# Tuning an antibody Fv against the sulfurtransferase TusB

The starting design was an antibody Fv modelled against TusB, a sulfurtransferase from unclassified Gammaproteobacteria. Its heavy chain lay over a target strand and the loops around it, while its light chain rested against a helix and shared one of those loops.

Target sequence: MTLHIITRSDTQSQSIHHCLSFIGENDILLFIEDGTYCILNNALSKQMHDKNIQCYYLQADLVARGLTTTNNTKVVDYRAFVTLTENHHPSQTWG

Starting design: VH: EVQLVESGGGLVKPGGSLKLSCTASGFSFELFDMSWVRQTPEKRLEWVAFIDLLSSSTYYPDTVKGRFTISRDNAENTLYLQMSSLKSEDTAIYYCARGINTYLDYWGLGTTLTVSS VL: DIQMTQSPSSLSASLGGRVTITCKASQDVNEYLAWYQHKPGKGPRLLIHYADTRGPGIPSRFSGSGSGRDYSFSISNLEPEDVATYYCLQDYNGMSFGAGTKLELK

Co-folded model of the target and the binder:
Amino acid sequence: MTLHIITRSDTQSQSIHHCLSFIGENDILLFIEDGTYCILNNALSKQMHDKNIQCYYLQADLVARGLTTTNNTKVVDYRAFVTLTENHHPSQTWG
Amino acid sequence: EVQLVESGGGLVKPGGSLKLSCTASGFSFELFDMSWVRQTPEKRLEWVAFIDLLSSSTYYPDTVKGRFTISRDNAENTLYLQMSSLKSEDTAIYYCARGINTYLDYWGLGTTLTVSS
Amino acid sequence: DIQMTQSPSSLSASLGGRVTITCKASQDVNEYLAWYQHKPGKGPRLLIHYADTRGPGIPSRFSGSGSGRDYSFSISNLEPEDVATYYCLQDYNGMSFGAGTKLELK
Repeated sequence: MTLHIITRSDTQSQSIHHCLSFIGENDILLFIEDGTYCILNNALSKQMHDKNIQCYYLQADLVARGLTTTNNTKVVDYRAFVTLTENHHPSQTWG
Repeated sequence: EVQLVESGGGLVKPGGSLKLSCTASGFSFELFDMSWVRQTPEKRLEWVAFIDLLSSSTYYPDTVKGRFTISRDNAENTLYLQMSSLKSEDTAIYYCARGINTYLDYWGLGTTLTVSS
Repeated sequence: DIQMTQSPSSLSASLGGRVTITCKASQDVNEYLAWYQHKPGKGPRLLIHYADTRGPGIPSRFSGSGSGRDYSFSISNLEPEDVATYYCLQDYNGMSFGAGTKLELK
């Protein structure tokens, strides 16, 4: 099981699409930096549901970009981010 | 085989407290979000609490917010629901469920809470 | 809160037949809509998530569709094991279940 870290938006880069083509069932996605803009793309949400992928967003990066969340958005702070990387090996950064 | 086993239900007086437990086996508990969902005597299903795999996000509906606390112990593969200030409308079968994000793919058999004088 | 209006409240149908259940949300739920089967003495079972995606191991005779506020769920080729109560769930903002539909065989 792999942690995939996305740093670029779906409009800046193909990295999220490349990640989704390789990602395995029960892998975890974490969106940080400009990757947090992917929250606005419903087609990506469908793909992630179809692949049973858990998705997290770094809270600081959402707040910095003024991105609106729902009660169902899963967010992590920096401490939880560190915990996630310690418990889910290997990790891979896409960006 | 995925198993979720709830326990700790019983009869409690209004205003009382009770802690439910859910023991997980057959999967890597620490990699899943967890929820409590209850079925009322009227057969309605009501979401009660959500906790993510890191315990960094928890969510409750207004009907239980401030009275119920969800928690998990990943080392013991156990999910908890601490309930206080119980009301008769909290009478229900309480299910433990694992999730991928918000949809719940496996549920336990439930444990029954009755709140009655 | 997002309210889910599920209809009908009960159904009676013949083996091999087809039934359709609907849920209408009080606001757009953006296809974050799931369908569950619940039998007495068991936990609910996920059938459909994200409006139209079958859960693992779910037969193709179960199907879902819809968008916006209006969603449908169908069972074709009904079998005796399909006797149950069925619930929709929105998971767009919070979680809200429909009131349920009790399916019986004639």

Numbering runs sequentially along each chain, not by an antibody scheme. Every structure and outcome here was computed, so the effects are plausible predictions that no experiment has checked.

On the heavy side, CDR-H2 covered target Tyr56 and Leu84, Asp33 formed a salt bridge with target Lys74, and Asn101 hydrogen-bonded to the backbone of target Ile53 and Cys55. On the light side, CDR-L1 and CDR-L2 met the target helix from Asn42 to Asp50, and CDR-L3 followed the target loop from Thr70 to Asn72.

## The light chain on the loop and helix

Trial 1 changed light asparagine 93 to aspartate. The asparagine lay against target Thr70 and hydrogen-bonded to the backbone and side chain of target Asn71. The mutant was predicted to bind about as well as the baseline, meaning the best design so far, and was not kept. Aspartate made the same contacts, probably because it is nearly the same shape and also accepts hydrogen bonds.

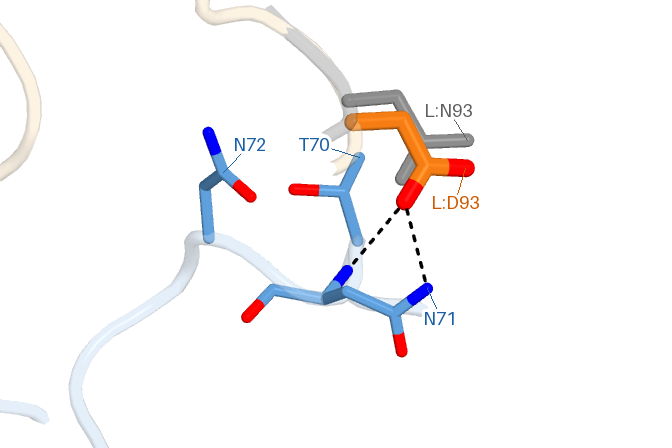
Light asparagine 93 to aspartate, with the old side chain gray, the new one orange, and target Thr70, Asn71 and Asn72 blue. The close-ups each come from a single predicted structure, whose polar contacts are dashed; a bond that most other predictions lack is treated as absent in the text.

Trial 2 changed light threonine 53, which hydrogen-bonded to target Lys46 and Asp50, to isoleucine. Versus the baseline, it bound better in the model and was carried forward. Isoleucine traded those bonds for packing against target His49 and Asp50, suggesting that covering this part of the helix was worth more than polar bonds that water could also supply. The heavy chain adjusted too: Asp52 replaced the Leu53 backbone as the hydrogen-bond partner of target Tyr56, and Asn101 gained a backbone bond to target Gln54, while Ser56 lost its bond to target Val75.

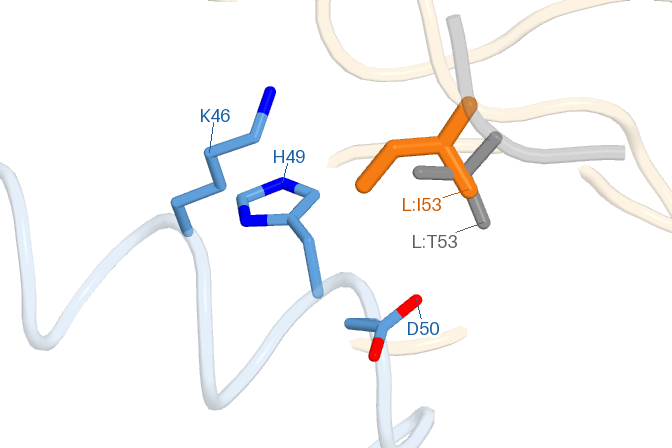
Light threonine 53 to isoleucine, beside target Lys46, His49 and Asp50.

Trial 3 changed light asparagine 93 to aspartate again, with the asparagine still touching target Thr70 and Asn71. With this change adopted, the target was expected to be held more tightly, and it entered the baseline. The contacts at that position stayed the same, though light Tyr50 gained packing against target Ser45. The contacts did not clearly explain the difference from trial 1, but the value of a change can depend on its background.

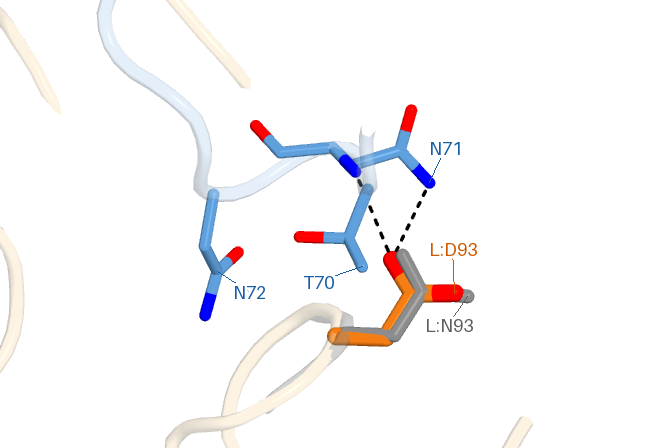
Light asparagine 93 to aspartate, beside target Thr70, Asn71 and Asn72.

## Contacts spread across both chains

Trial 4 combined heavy leucine 54 to methionine, heavy threonine 102 to alanine and light tyrosine 32 to glutamate. In the baseline, the leucine touched target Tyr56 and Leu84, the threonine target Asn72, and the tyrosine target His49. The set seemed to hurt predicted binding and was dropped. Methionine kept the leucine's partners, but alanine made no lasting contact and glutamate only grazed His49. Lost packing was a plausible cause, although no single change could be blamed.

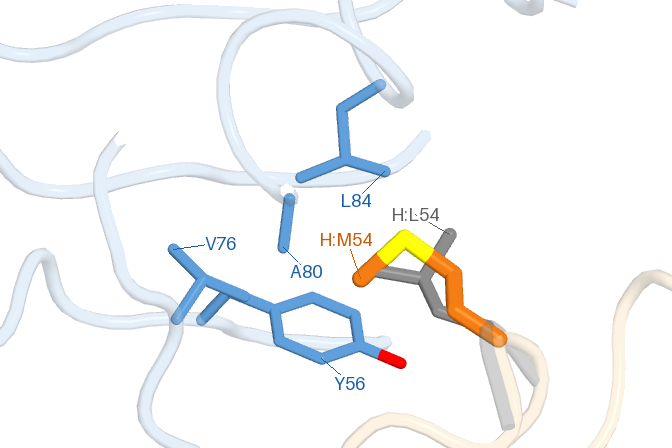
Heavy leucine 54 to methionine, near target Tyr56, Val76, Ala80 and Leu84.

Trial 5 changed heavy glycine 99 to leucine, light asparagine 30 to aspartate and light tyrosine 92 to tryptophan. The old residues hydrogen-bonded to target Gln54, Asn42 and Thr70 respectively, the glycine and tyrosine through their backbones. This mutant was predicted to bind far less avidly than the baseline. Tryptophan preserved the bond and packing at Thr70, but the bonds to Gln54 and Asn42 disappeared, which put more suspicion on the other changes.

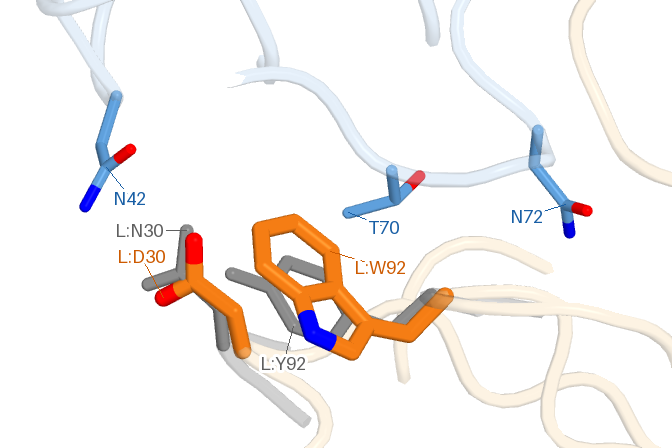
Light tyrosine 92 to tryptophan and light asparagine 30 to aspartate, with target Asn42, Thr70 and Asn72.

Trial 6 changed heavy aspartate 33 to glutamate, light aspartate 52 to tyrosine and light aspartate 93 to methionine. The first two formed salt bridges with target Lys74 and Lys46 respectively, and the third bonded to target Asn71. Against the baseline, computed binding was far worse. The model found no reliable placement for the Fv, so new contacts could not be read. Lengthening one acidic side chain while removing the others may have disturbed too many polar anchors at once.

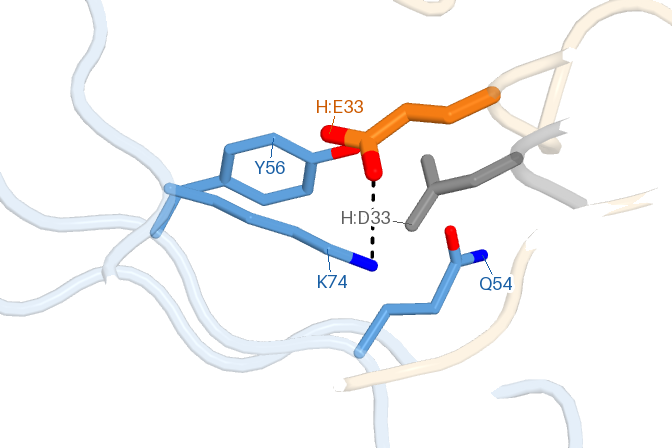
Heavy aspartate 33 to glutamate, with target Gln54, Tyr56 and Lys74.

## The heavy loops around the target strand

Trial 7 changed heavy isoleucine 100, which rested on target Asn52 and Gln54, to arginine. With arginine in place, the target was expected to be held much more weakly. The new side chain kept those neighbours, reached target Glu25 and Asn26, and added hydrogen bonds. However, heavy Asp52 lost its bond to target Tyr56, and heavy Leu53 came away from target Ile28 and Gln54. The new polar contacts apparently could not pay for that disruption.

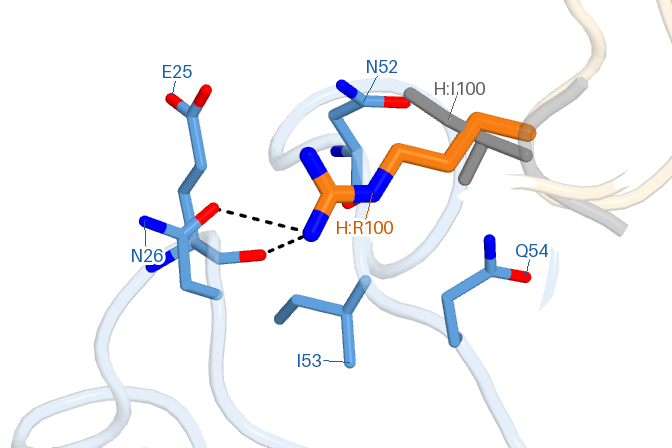
Heavy isoleucine 100 to arginine, among target Glu25, Asn26, Asn52, Ile53 and Gln54.

Trial 8 changed heavy leucine 54, seated against target Tyr56 and Leu84, to phenylalanine. The model suggested that this hurt binding. The ring touched target Val76, Ala80 and Leu84 but left Tyr56, and heavy Asp52 and Leu53 lost contacts with target Tyr56 and Ile28 respectively. Both side chains are hydrophobic, so shape was the likelier problem.

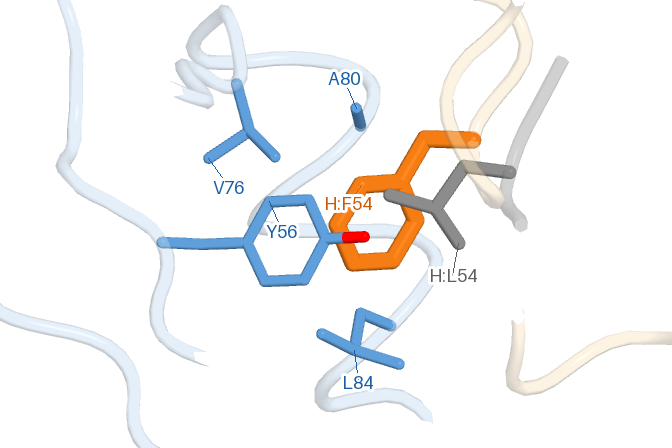
Heavy leucine 54 to phenylalanine, near target Tyr56, Val76, Ala80 and Leu84.

Trial 9 changed heavy glycine 99, whose backbone bonded to target Gln54, to asparagine. The mutant was predicted to bind much less avidly than the baseline. Like leucine in trial 5, asparagine hardly reached Gln54, and the same CDR-H2 contacts with target Tyr56 and Ile28 were lost. CDR-H3 probably needed glycine's small size or backbone freedom to lie close to the target.

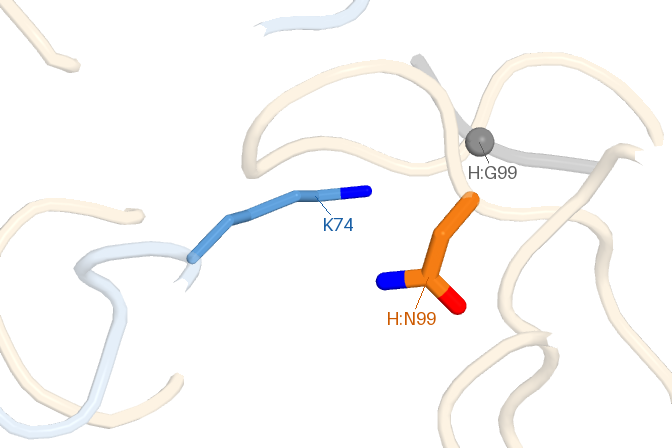
Heavy glycine 99 to asparagine, shown with target Lys74.

## The helix faces and neighbouring packing

Trial 10 combined heavy threonine 102 to aspartate, light tyrosine 32 to leucine and light tyrosine 50 to phenylalanine. The threonine touched target Asn72, both tyrosines touched target His49, and light Tyr50 also covered target Ser45 and Lys46. Versus the baseline, the combination bound far worse in the model. The light replacements kept their partners, whereas aspartate only brushed His49 and Asn72, and CDR-H2 lost contacts. An unpaired charge at heavy 102 may have been costly, but that change was not tested alone.

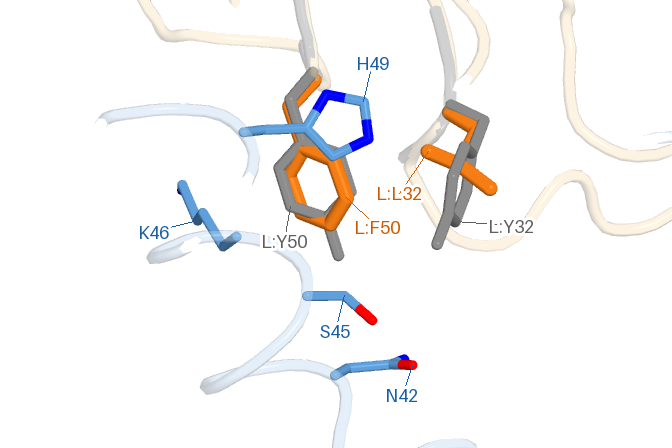
Light tyrosine 50 to phenylalanine and light tyrosine 32 to leucine, along target Asn42, Ser45, Lys46 and His49.

Trial 11 changed heavy leucine 54, still against target Tyr56 and Leu84, to proline. Had it been adopted, the predicted hold on the target would have been far weaker. Proline touched only target Ala80, the Fv shifted, and heavy Leu31 moved its backbone bond from target Gln54 to Tyr56. Proline's short reach and constrained backbone probably prevented the loop from sitting as before.

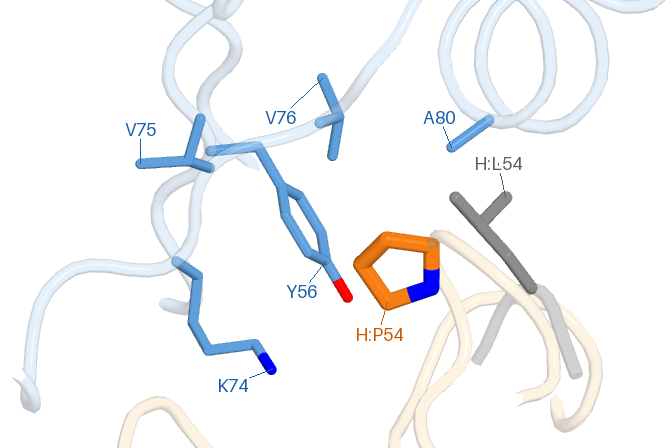
Heavy leucine 54 to proline, with the old binder laid onto the new pose near target Tyr56, Lys74, Val75, Val76 and Ala80.

Trial 12 changed light tyrosine 92 to phenylalanine. The tyrosine leaned on target Thr70 and bonded to it through its own backbone. The change seemed to matter little for predicted binding, and tyrosine stayed. Phenylalanine preserved both interactions, so the hydroxyl was probably dispensable.

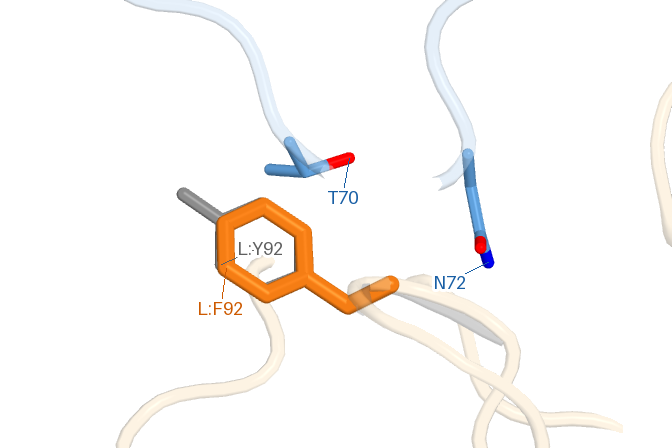
Light tyrosine 92 to phenylalanine, beside target Thr70 and Asn72.

Trial 13 changed heavy threonine 102, in contact with target Asn72, to serine. The serine mutant was expected to bind less avidly than the baseline. It made only glancing contact with target His49 and Asn72. Serine keeps the hydroxyl but lacks the methyl group, which likely supplied the packing. Alanine and aspartate had lost that packing too.

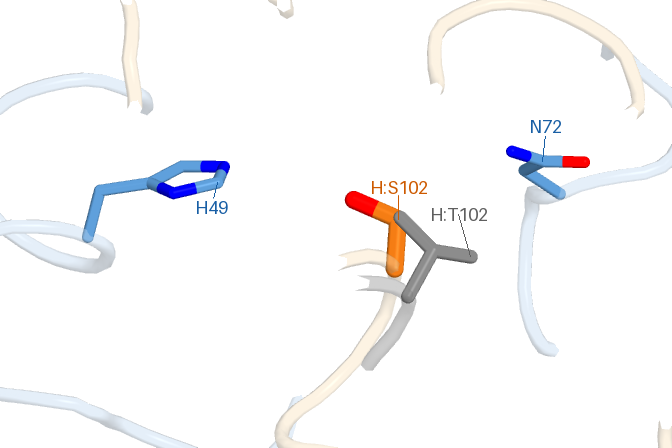
Heavy threonine 102 to serine, with target His49 and Asn72.

Trial 14 changed heavy leucine 53, nestled against target Ile28, Gln54 and Tyr56, to glutamine. Relative to the baseline, modelled binding was far worse. Glutamine touched and hydrogen-bonded to Tyr56 but gave up the other partners, and heavy Asp52 lost its own bond to that tyrosine. A polar amide was apparently a poor substitute for leucine on this largely nonpolar patch.

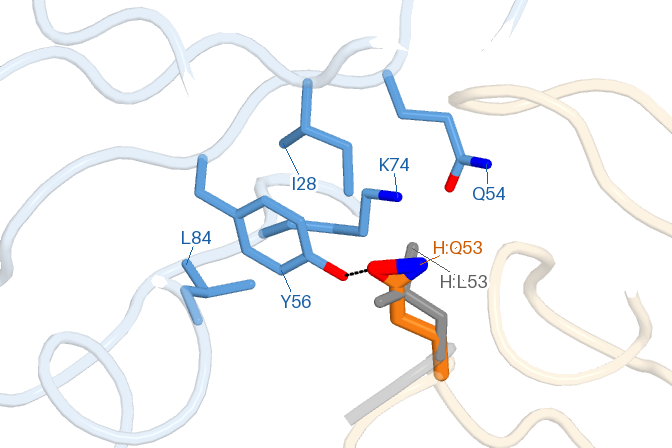
Heavy leucine 53 to glutamine, among target Ile28, Gln54, Tyr56, Lys74 and Leu84.

## CDR-L3 and CDR-H2 along the shared loop

Trial 15 changed light aspartate 91, whose backbone bonded to target Asn72, to glycine. With glycine there, the target was predicted to be held more weakly. The local bond survived, but heavy Gly99 and Asn101 lost their backbone bonds to target Gln54, and heavy Leu53 left target Ile28. The aspartate may have helped position the heavy loops, even though its side chain had no target contact.

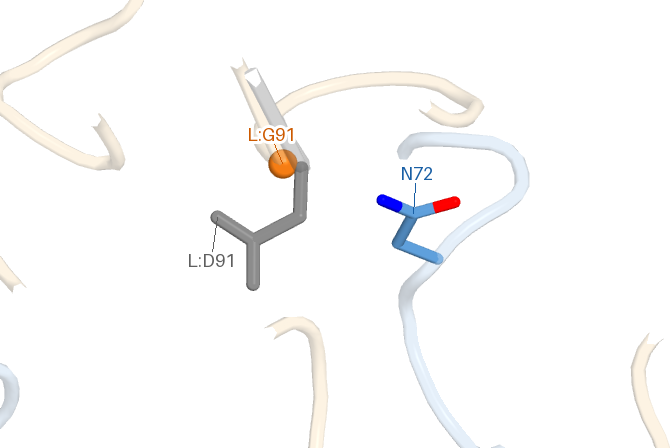
Light aspartate 91 to glycine, beside target Asn72.

Trial 16 changed light aspartate 91 to serine, light tyrosine 92 to aspartate and light glycine 94 to serine. The backbones at 91 and 94 bonded to target Asn72, while the tyrosine engaged target Thr70. Together they seemed to hurt predicted binding badly. Light Ser91 kept its bond, Asp92 abandoned Thr70 for a bond to Asn72, and Ser94 lost its bond and merely skimmed target Asn71. CDR-H2 also loosened. Losing both a ring and a glycine may have reshaped CDR-L3, though their effects could not be separated.

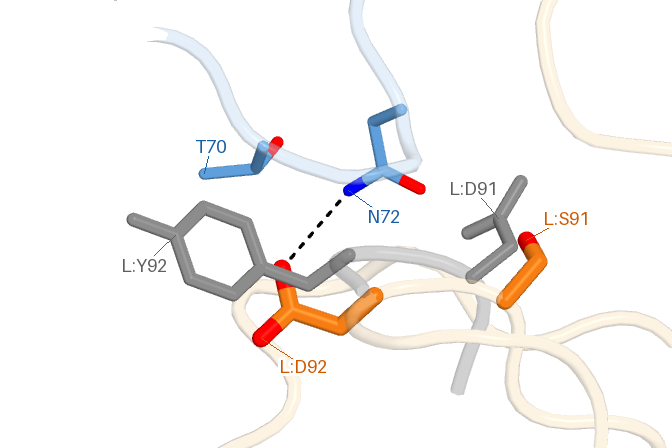
Light tyrosine 92 to aspartate and light aspartate 91 to serine, with target Thr70 and Asn72.

Trial 17 changed heavy serine 57 to glutamine, heavy tyrosine 59 to tryptophan and light alanine 51 to serine. The old serine scarcely reached target Val75, the tyrosine touched target Asn71, and the alanine had no stable contact. This mutant was predicted to bind more avidly and became the baseline. Glutamine lay against target Lys74 and Val75 and bonded to the Val75 backbone, while tryptophan spread over target Asn71, Asn72 and Thr73. Light Ser51 remained off the target, and light Asp93 gained packing against Asn71. The larger heavy side chains plausibly filled unused space, but the credit belonged to the set.

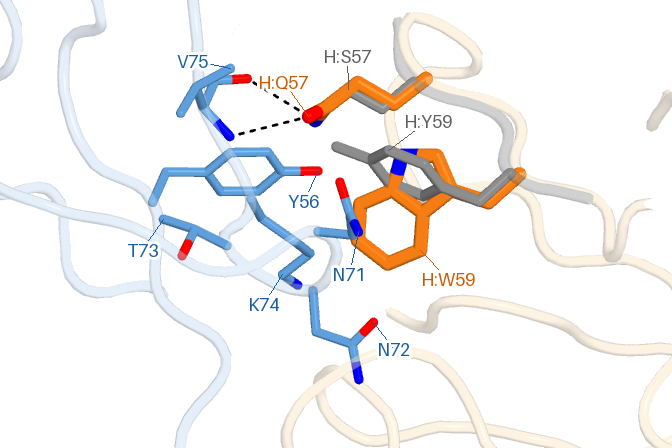
Heavy tyrosine 59 to tryptophan and heavy serine 57 to glutamine, with target Tyr56 and Asn71 through Val75.

Trial 18 changed heavy leucine 54 to phenylalanine, heavy tryptophan 59 to tyrosine and heavy glycine 99 to asparagine. The leucine touched target Tyr56 and Leu84, the tryptophan covered target Asn71 through Thr73, and the glycine bonded to target Gln54. Versus the new baseline, computed binding was far worse. Phenylalanine settled on target Ala80, Thr83 and Leu84, while tyrosine and asparagine kept only faint contact with Asn71 and Gln54 respectively. This agreed with trials 8 and 9, and left the separate worth of the tryptophan unknown.

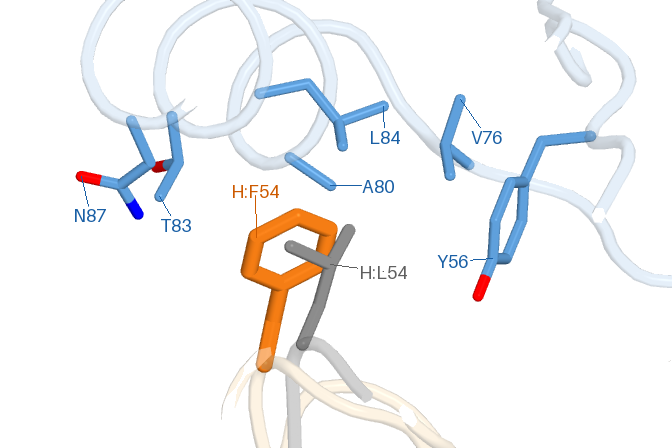
Heavy leucine 54 to phenylalanine, near target Tyr56, Val76, Ala80, Thr83, Leu84 and Asn87.

## The whole interface

The best design came from trial 17 and was predicted to bind far better than the start. It carried light threonine 53 to isoleucine, asparagine 93 to aspartate and alanine 51 to serine, together with heavy serine 57 to glutamine and tyrosine 59 to tryptophan.

Final design: VH: EVQLVESGGGLVKPGGSLKLSCTASGFSFELFDMSWVRQTPEKRLEWVAFIDLLSSQTWYPDTVKGRFTISRDNAENTLYLQMSSLKSEDTAIYYCARGINTYLDYWGLGTTLTVSS VL: DIQMTQSPSSLSASLGGRVTITCKASQDVNEYLAWYQHKPGKGPRLLIHYSDIRGPGIPSRFSGSGSGRDYSFSISNLEPEDVATYYCLQDYDGMSFGAGTKLELK

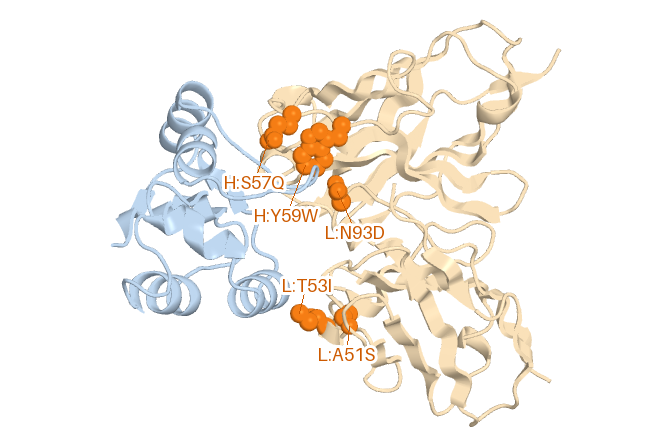
The final complex, with the target pale blue, the binder pale orange, and side chains that differ from the start as orange spheres.

Around target Ile28, Gln54, Tyr56 and Leu84, the predictions favored a close fit from the heavy chain: leucines at 53 and 54, glycine at 99 and isoleucine at 100. The bond from heavy Asp52 to target Tyr56 and the packing of heavy Leu53 against target Ile28 often vanished in poorer designs, so both are worth checking even after a change in another loop.

Along the target loop from Thr70 to Val75, the predictions favored heavy Thr102, light aspartates at 91 and, in the later background, 93, and the set containing heavy Gln57 and Trp59. Either tyrosine or phenylalanine served at light 92. Beside target His49, they preferred hydrophobic isoleucine to threonine at light 53. The best design also retained the salt bridges from heavy Asp33 to target Lys74 and from light Asp52 to target Lys46.

The predictions argued against a side chain at heavy 99, arginine at heavy 100, a polar amide at heavy 53, phenylalanine or proline at heavy 54, and trimming heavy 102 or light 91. They favored extra coverage of the helix and loop, provided the fit around the target strand stayed intact.